Designing a nanobody against a bacterial response regulator

The surface this nanobody covers is a stretch of strand and the helices on either side of it, with exposed hydrophobic side chains in the middle and charged ones around the rim. The target is a two-component system response regulator from the Bacteria candidate phyla, possibly just one domain of it.

Target sequence: MLEVLVVDDEKDICWALQIGLKDEGVHITHVYRGEDAMRQVQGRRFDAAIIDVKLPGMSGIEVSHVIRRLVPRLPILMISGYHYEEDQPIVEGIRRGDFQGFISKPFELHHVTTLLKRAIREGV

Starting nanobody: QVQLVESGGGLVQAGGSLRLSCAASGRTLDDYLVGWFRQAPGKERDIVAAIQVLIGSTYYADSVKGRFTISRDNAKNTVYLQMNSLKPEDTAVYYCNATETFKRGGERSESWGQGTQVTVSS

The predicted pose of the binder on its target:
Amino acid sequence: MLEVLVVDDEKDICWALQIGLKDEGVHITHVYRGEDAMRQVQGRRFDAAIIDVKLPGMSGIEVSHVIRRLVPRLPILMISGYHYEEDQPIVEGIRRGDFQGFISKPFELHHVTTLLKRAIREGV
Amino acid sequence: QVQLVESGGGLVQAGGSLRLSCAASGRTLDDYLVGWFRQAPGKERDIVAAIQVLIGSTYYADSVKGRFTISRDNAKNTVYLQMNSLKPEDTAVYYCNATETFKRGGERSESWGQGTQVTVSS
Repeated sequence: MLEVLVVDDEKDICWALQIGLKDEGVHITHVYRGEDAMRQVQGRRFDAAIIDVKLPGMSGIEVSHVIRRLVPRLPILMISGYHYEEDQPIVEGIRRGDFQGFISKPFELHHVTTLLKRAIREGV
Repeated sequence: QVQLVESGGGLVQAGGSLRLSCAASGRTLDDYLVGWFRQAPGKERDIVAAIQVLIGSTYYADSVKGRFTISRDNAKNTVYLQMNSLKPEDTAVYYCNATETFKRGGERSESWGQGTQVTVSS
């Protein structure tokens, strides 16, 4: 059973991921804010994290940078929307190695599972 | 480790179209983020568009959204940039970059092509 942290302030996204990934041997822990995500990764072990770019308070890009320093080998994937102003540093975040990929909303669940399993298998 | 060759640049009138190709050899692009960057004279190299080849997720700079489309042909191990509605401001050398997104027992690899000139005349 893989343990995945999901950081997204949209309840519908978290429900879609919980339902869609349940049959893939994935258990989801969901938080709404970057501060809570940082606490979670320090309190317990995860196999990966999925982080929305747009979050209340800190951006998901900033959260990914902090979590990379806290848990250097944690695979991280970003979820981005169509027209978020914070989306523009996604390419640089991948090039720095803060996260290993991105998924655009709306997303297909099989793209999430494909990228997630590849990131966990290959590592950081 | 992956070798990149750009092609498809040239001179075109404003409002015209060009398609750039970034052909890769040595390794498949499946585990790469492939990006197109451009550099105008006296300016820094700026991101234009990128694709995460494994699942086809794309990114576009605001200045090109709706005009440019990045795509892949996995059988040819090639990434394309379709550039429509070209403006004089799009004049630059365009570079292809491939950055390994998944670590393989060491450091991530990054490769650049040699660049291809795009010139848009008024």

Numbering is sequential along each chain, rather than an antibody scheme. All structures here are computed, and every effect on binding is a judgment from a modelled interface, not a measurement. Each mutant is built from, and compared with, the best design so far, which I call the working design. Substitutions are always in the nanobody.

The first mutant changes Leu54 to His in CDR2, and predicted binding is far weaker. Leucine lies against the target's Thr114 and Arg118, whereas the histidine mutant has no reliable placement. A rigid, polar ring probably fits this helix surface less well than an aliphatic side chain.

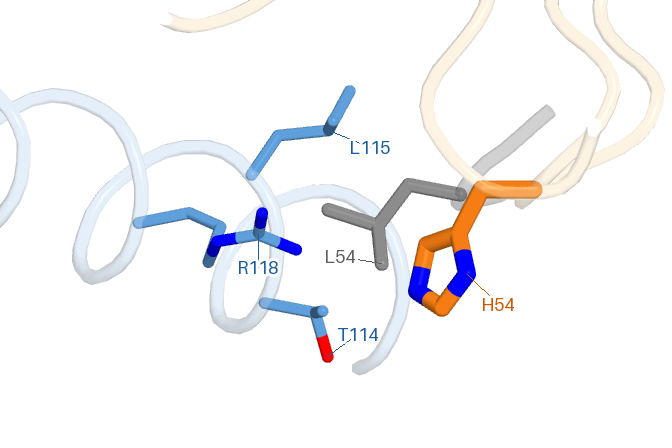
Leu54 to His near target Thr114, Leu115 and Arg118, with the old side chain gray, the new one orange and target residues blue. These views use one predicted model apiece and draw its polar contacts as dashes; the text follows the consensus of the predictions, so the two can differ.

With Gln52 to Leu, also in CDR2, the modelled interaction gets stronger. Glutamine hydrogen-bonds to the target backbone at Gln100 and Phe102. Leucine gives that up but still touches the target's Gly101 and Leu115. The nanobody's own Phe102 now reaches Leu115 too, while its Lys103 leaves target Val124. Better hydrophobic packing may outweigh the lost bonds in this setting. This becomes the working design.

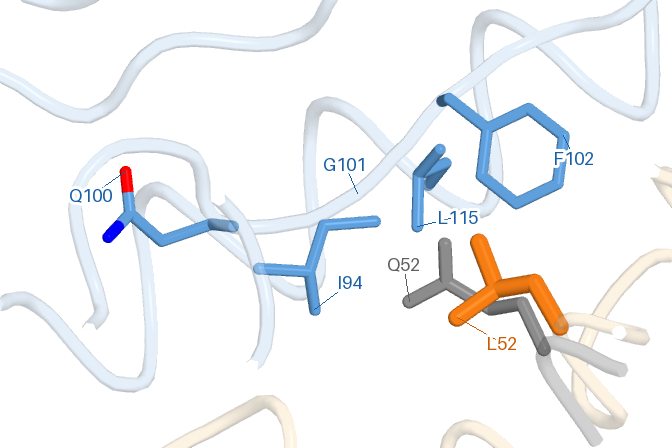
Gln52 to Leu beside target Gln100, Gly101, Phe102 and Leu115.

Ile55 to Val in CDR2 is predicted to bind worse. Both side chains touch the target's His111, Thr114 and Leu115, so the local contacts don't explain it. Elsewhere, nanobody Lys103 regains target Val124, but nanobody Phe102 loses Leu115 and nanobody Asp62 comes close to target Asp87. That pairing of negative charges may contribute.

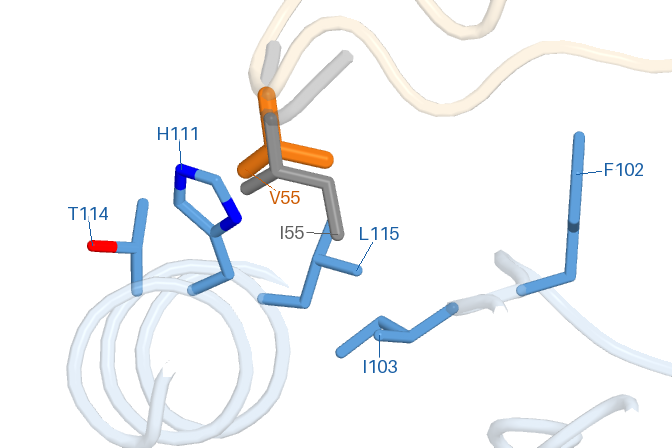
Ile55 to Val with target His111, Thr114 and Leu115.

Combining Asp31 to Leu, Ile55 to Asn and Phe102 to Tyr gives a large predicted loss, and no dependable docking. The substitutions remove a CDR1 salt bridge to target Arg118, put a polar amide beside target Leu115, and add a hydroxyl to the CDR3 ring that sits between Leu115 and Ala119. Any of them could be responsible.

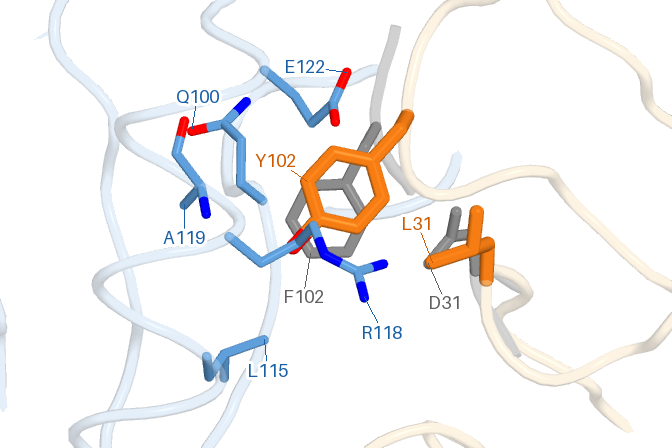
Phe102 to Tyr and Asp31 to Leu, overlaid on the earlier pose near target Leu115, Arg118 and Glu122.

For Leu33 to Phe in CDR1, predicted binding is weaker. The ring keeps leucine's contacts with target Val91 and Ile94 and adds target Phe102, but nanobody Thr101 comes away from Ile94. The extra bulk may disturb neighboring packing, so reaching more residues need not help.

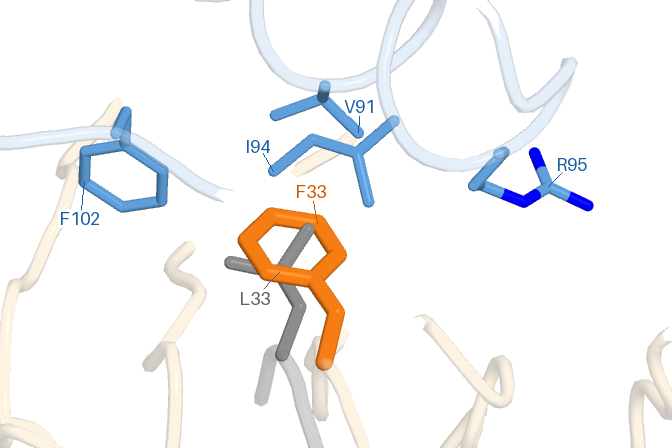
Leu33 to Phe with target Val91, Ile94 and Phe102.

The mutant with Asp31 to Gly, Thr101 to Lys and Arg104 to Gln is predicted to bind far worse. Originally these positions supply the salt bridge to target Arg118, a contact with target Ile94, and a positive side chain against target Glu122. The mutant's position on the target is uncertain, and the three effects can't be separated.

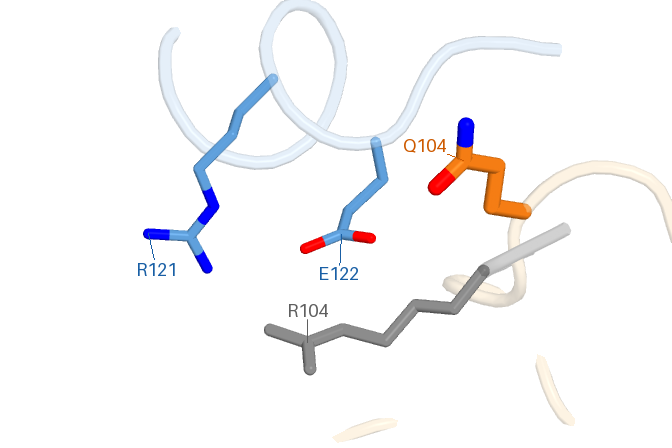
Arg104 to Gln, overlaid on the earlier pose beside target Arg121 and Glu122.

Changing nanobody Phe102 to Asp makes the modelled interaction much weaker. The ring normally nestles among the target's Gln100, Leu115, Arg118, Ala119 and Glu122, and with aspartate no convincing complex forms. Although Arg118 is nearby, a small carboxylate presumably can't replace that nonpolar surface, and Glu122 may repel it.

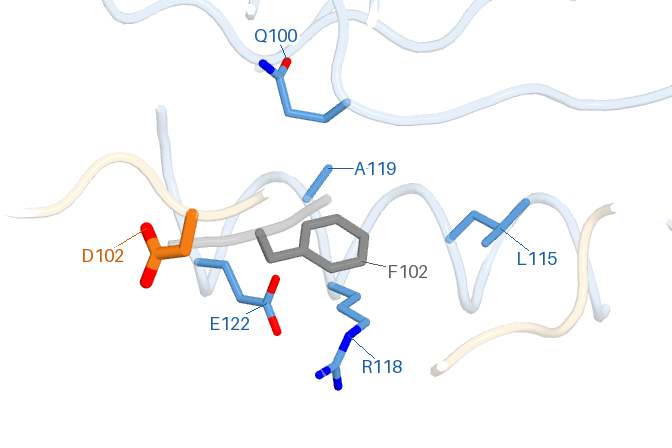
Nanobody Phe102 to Asp among target Gln100, Leu115, Arg118, Ala119 and Glu122.

Ile55 to Gly, Ser57 to Thr and Lys103 to Arg together bring a large predicted loss, again without a trustworthy pose. Ser57 in CDR2 had hydrogen-bonded to the backbone of target Phe102, and Lys103 only grazed target Glu122 and Val124. Removing the side chain that covers the target's His111, Thr114 and Leu115 is a plausible cause, though not an isolated one.

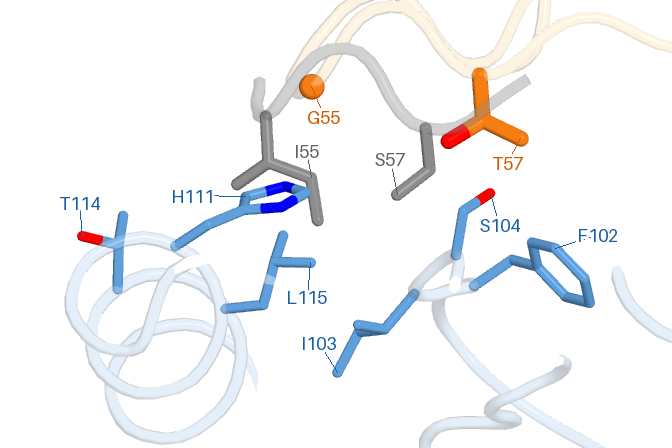
Ile55 to Gly and Ser57 to Thr near target Phe102, His111, Thr114 and Leu115.

With Asn97 to His at the base of CDR3, predicted binding is much weaker. Asparagine just brushes target Arg95. Histidine presses against it, while nanobody Phe37 and Thr99 both lose their contact with it. The larger ring seems to displace the arginine from a better arrangement.

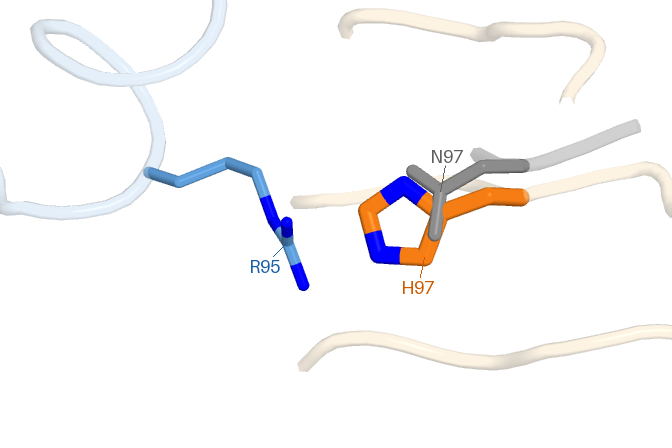
Asn97 to His beside target Arg95.

Leu54 to Gly is predicted to bind far worse. Leucine's contacts with target Thr114 and Arg118 disappear, and glycine makes no lasting ones. Nanobody Ile55 also loses Thr114 and Thr101 loses Ile94, with Lys103 touching target Val124 in return. Taken with histidine, this suggests position 54 needs both bulk and nonpolar character.

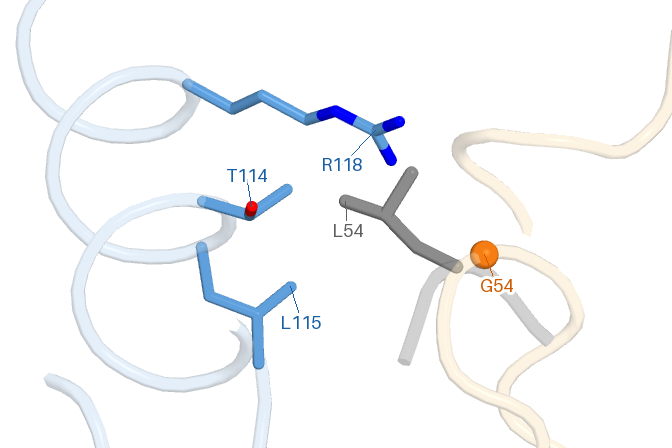
Leu54 to Gly near target Thr114, Leu115 and Arg118.

Ser57 to Thr on its own leaves predicted binding about the same. The hydrogen bond to the backbone of target Phe102 gives way to a glancing contact. That bond appears dispensable, and threonine alone is unlikely to explain the earlier triple mutant. The working design keeps serine.

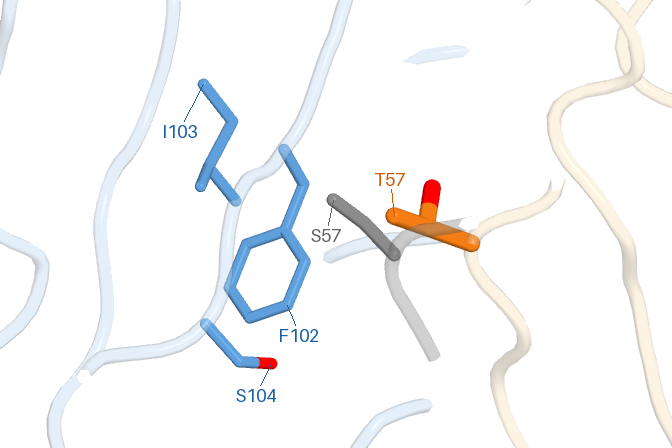
Ser57 to Thr beside target Phe102, Ile103 and Ser104.

When nanobody Phe102 goes to Leu, the modelled interaction gets weaker. Leucine still meets the target's Gln100, Arg118, Ala119 and Glu122 but no longer reaches Leu115. The loss is milder than with aspartate, which fits a site that favors a hydrophobic side chain and is better filled by a ring.

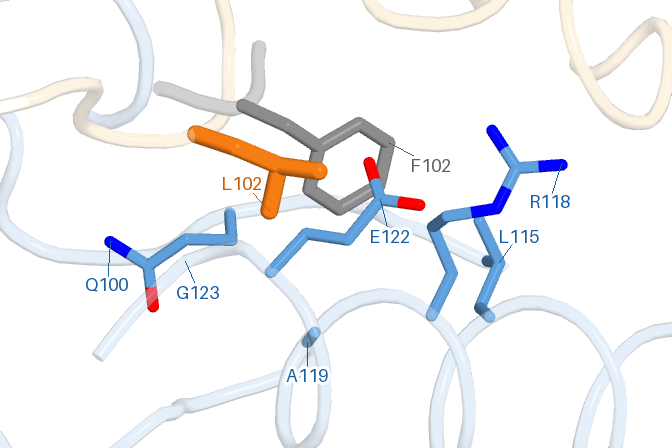
Nanobody Phe102 to Leu among target Gln100, Leu115, Arg118, Ala119 and Glu122.

For Ile55 to Gly with Arg104 to Lys and Arg108 to Tyr, predicted binding is far weaker, and the nanobody has no settled placement. The original residues contact the target's Leu115 patch, its Glu122 and the backbone of its Ile94, respectively. Both Gly55 mutants fare badly, but each carries other substitutions.

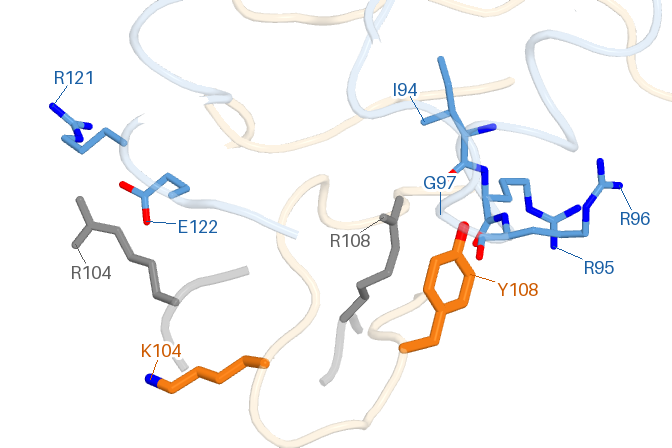
Arg104 to Lys and Arg108 to Tyr, overlaid on the earlier pose near target Ile94, Arg95 and Glu122.

Ile55 to Val, Tyr59 to Lys and Thr101 to Ser together give a predicted gain. In CDR2, Tyr59 rests against the target's Asp87, Gln88, Val91 and Phe102. Lysine lies along Ile90, Val91 and Phe102, and its amine forms a salt bridge with Asp87 and a hydrogen bond to Ser80. Val55 keeps isoleucine's partners, while Ser101 only skims the target. Framework Asp62 and Lys65 now meet target Tyr84, and nanobody Arg108 meets target Gly97.

Since Val55 alone is a predicted loss, lysine is an attractive explanation: it offers nonpolar packing and a matching charge. No mutant isolates it, however. All three substitutions enter the working design.

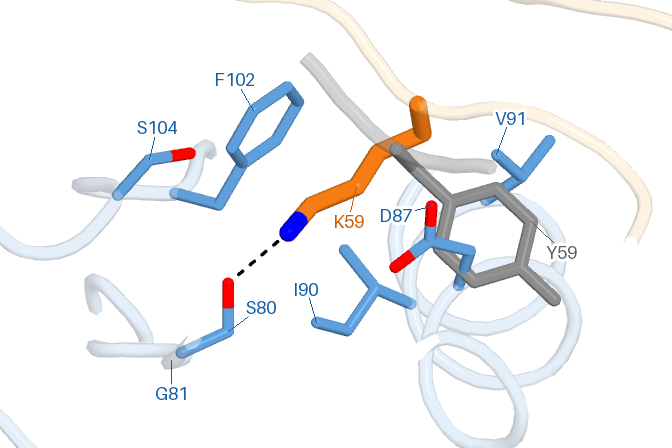
Tyr59 to Lys with target Ser80, Asp87, Ile90, Val91 and Phe102.

Changing Leu52 back to Gln is predicted to bind better. Glutamine keeps leucine's contacts with the target's Gly101, Phe102 and Leu115, and restores the hydrogen bond to the Phe102 backbone. It now seems to provide that bond at no cost in packing. The preference at position 52 has reversed as other residues changed, so an earlier choice can be worth retesting. Gln52 is carried forward.

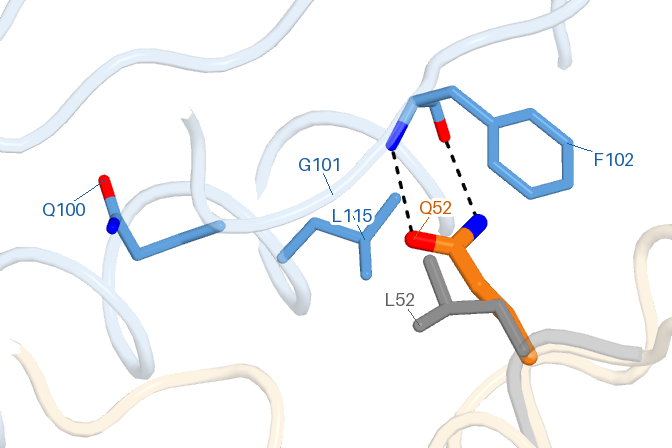
Leu52 to Gln beside target Gln100, Gly101, Phe102 and Leu115.

Arg108 to Tyr in CDR3 makes the modelled interaction far weaker. Arginine hydrogen-bonds to the target backbone at Ile94 and Arg95, at the end of a helix where exposed carbonyls suit a positive group. Tyrosine keeps the target Gly97 contact but bonds to Gln100 instead. Nanobody Leu33 gains target Phe102, while Phe37, Ile47 and Ala50 lose target Arg95, Gln88 and Val91, respectively. Arginine may therefore hold this whole side of the interface in place.

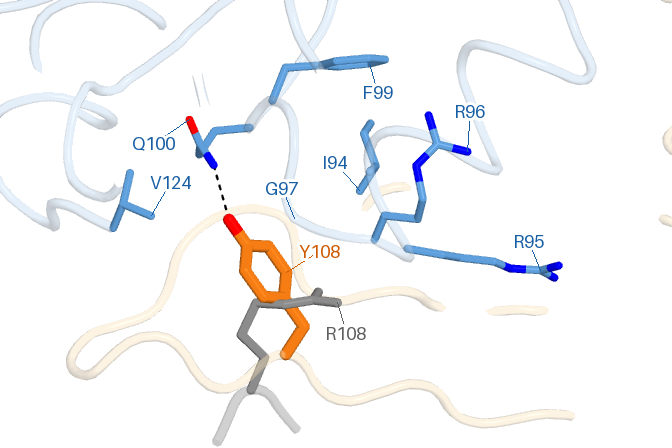
Arg108 to Tyr near target Ile94, Arg95, Gly97 and Gln100.

With Leu33 to Met, Gln52 to Leu and Glu110 to Lys, predicted binding is much weaker, and no reliable complex emerges. The substitutions alter the packing against target Val91 and Ile94, remove glutamine's backbone bond, and reverse a CDR3 charge that pairs with target Arg95. Repulsion there is a reasonable suspect, though its share is unknown.

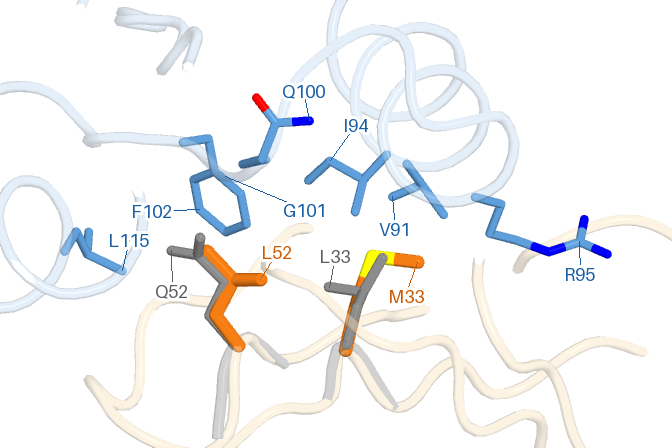
Gln52 to Leu and Leu33 to Met, overlaid on the earlier pose near target Val91, Ile94, Phe102 and Leu115.

The best design overall differs from the start by Ile55 to Val, Tyr59 to Lys and Thr101 to Ser, with Gln52 restored. It is predicted to bind far better than the starting nanobody, and its interface is modelled with confidence.

Final nanobody: QVQLVESGGGLVQAGGSLRLSCAASGRTLDDYLVGWFRQAPGKERDIVAAIQVLVGSTKYADSVKGRFTISRDNAKNTVYLQMNSLKPEDTAVYYCNATESFKRGGERSESWGQGTQVTVSS

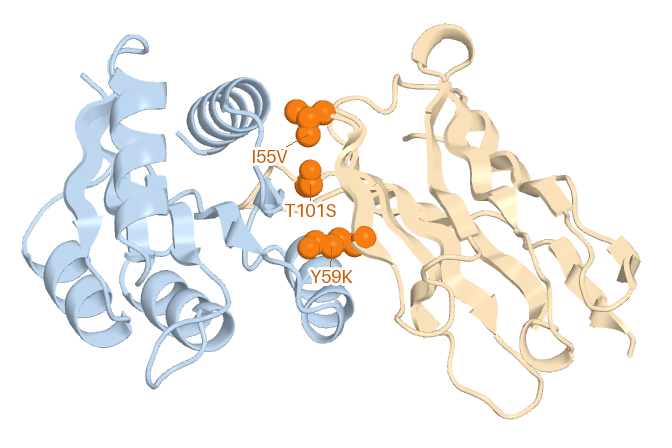
The final complex, with the target pale blue, the nanobody pale orange and side chains that differ from the start as orange spheres.

For this target, the predictions favor well-fitted hydrophobic cover of both helices. On the nanobody, that means phenylalanine at 102 against target Leu115 and Ala119, leucine at 54 against Thr114 and Arg118, and leucine at 33 against Val91 and Ile94. Position 55 takes a branched aliphatic residue, with valine favored only alongside Lys59 and Ser101. In that setting, glutamine at 52 adds a useful bond to the target's strand, while 57 tolerated serine or threonine where tested.

Around the rim, the predictions favor arginine at 108 against the target's helix end. The best design also pairs its Lys59 with target Asp87, Asp31 with Arg118 and Glu110 with Arg95, though none of those pairs is tested alone. The things to avoid are a smaller or acidic side chain at 102, glycine or histidine at 54, and the rings tried at 33, 97 and 108, which gain contacts but cost existing ones.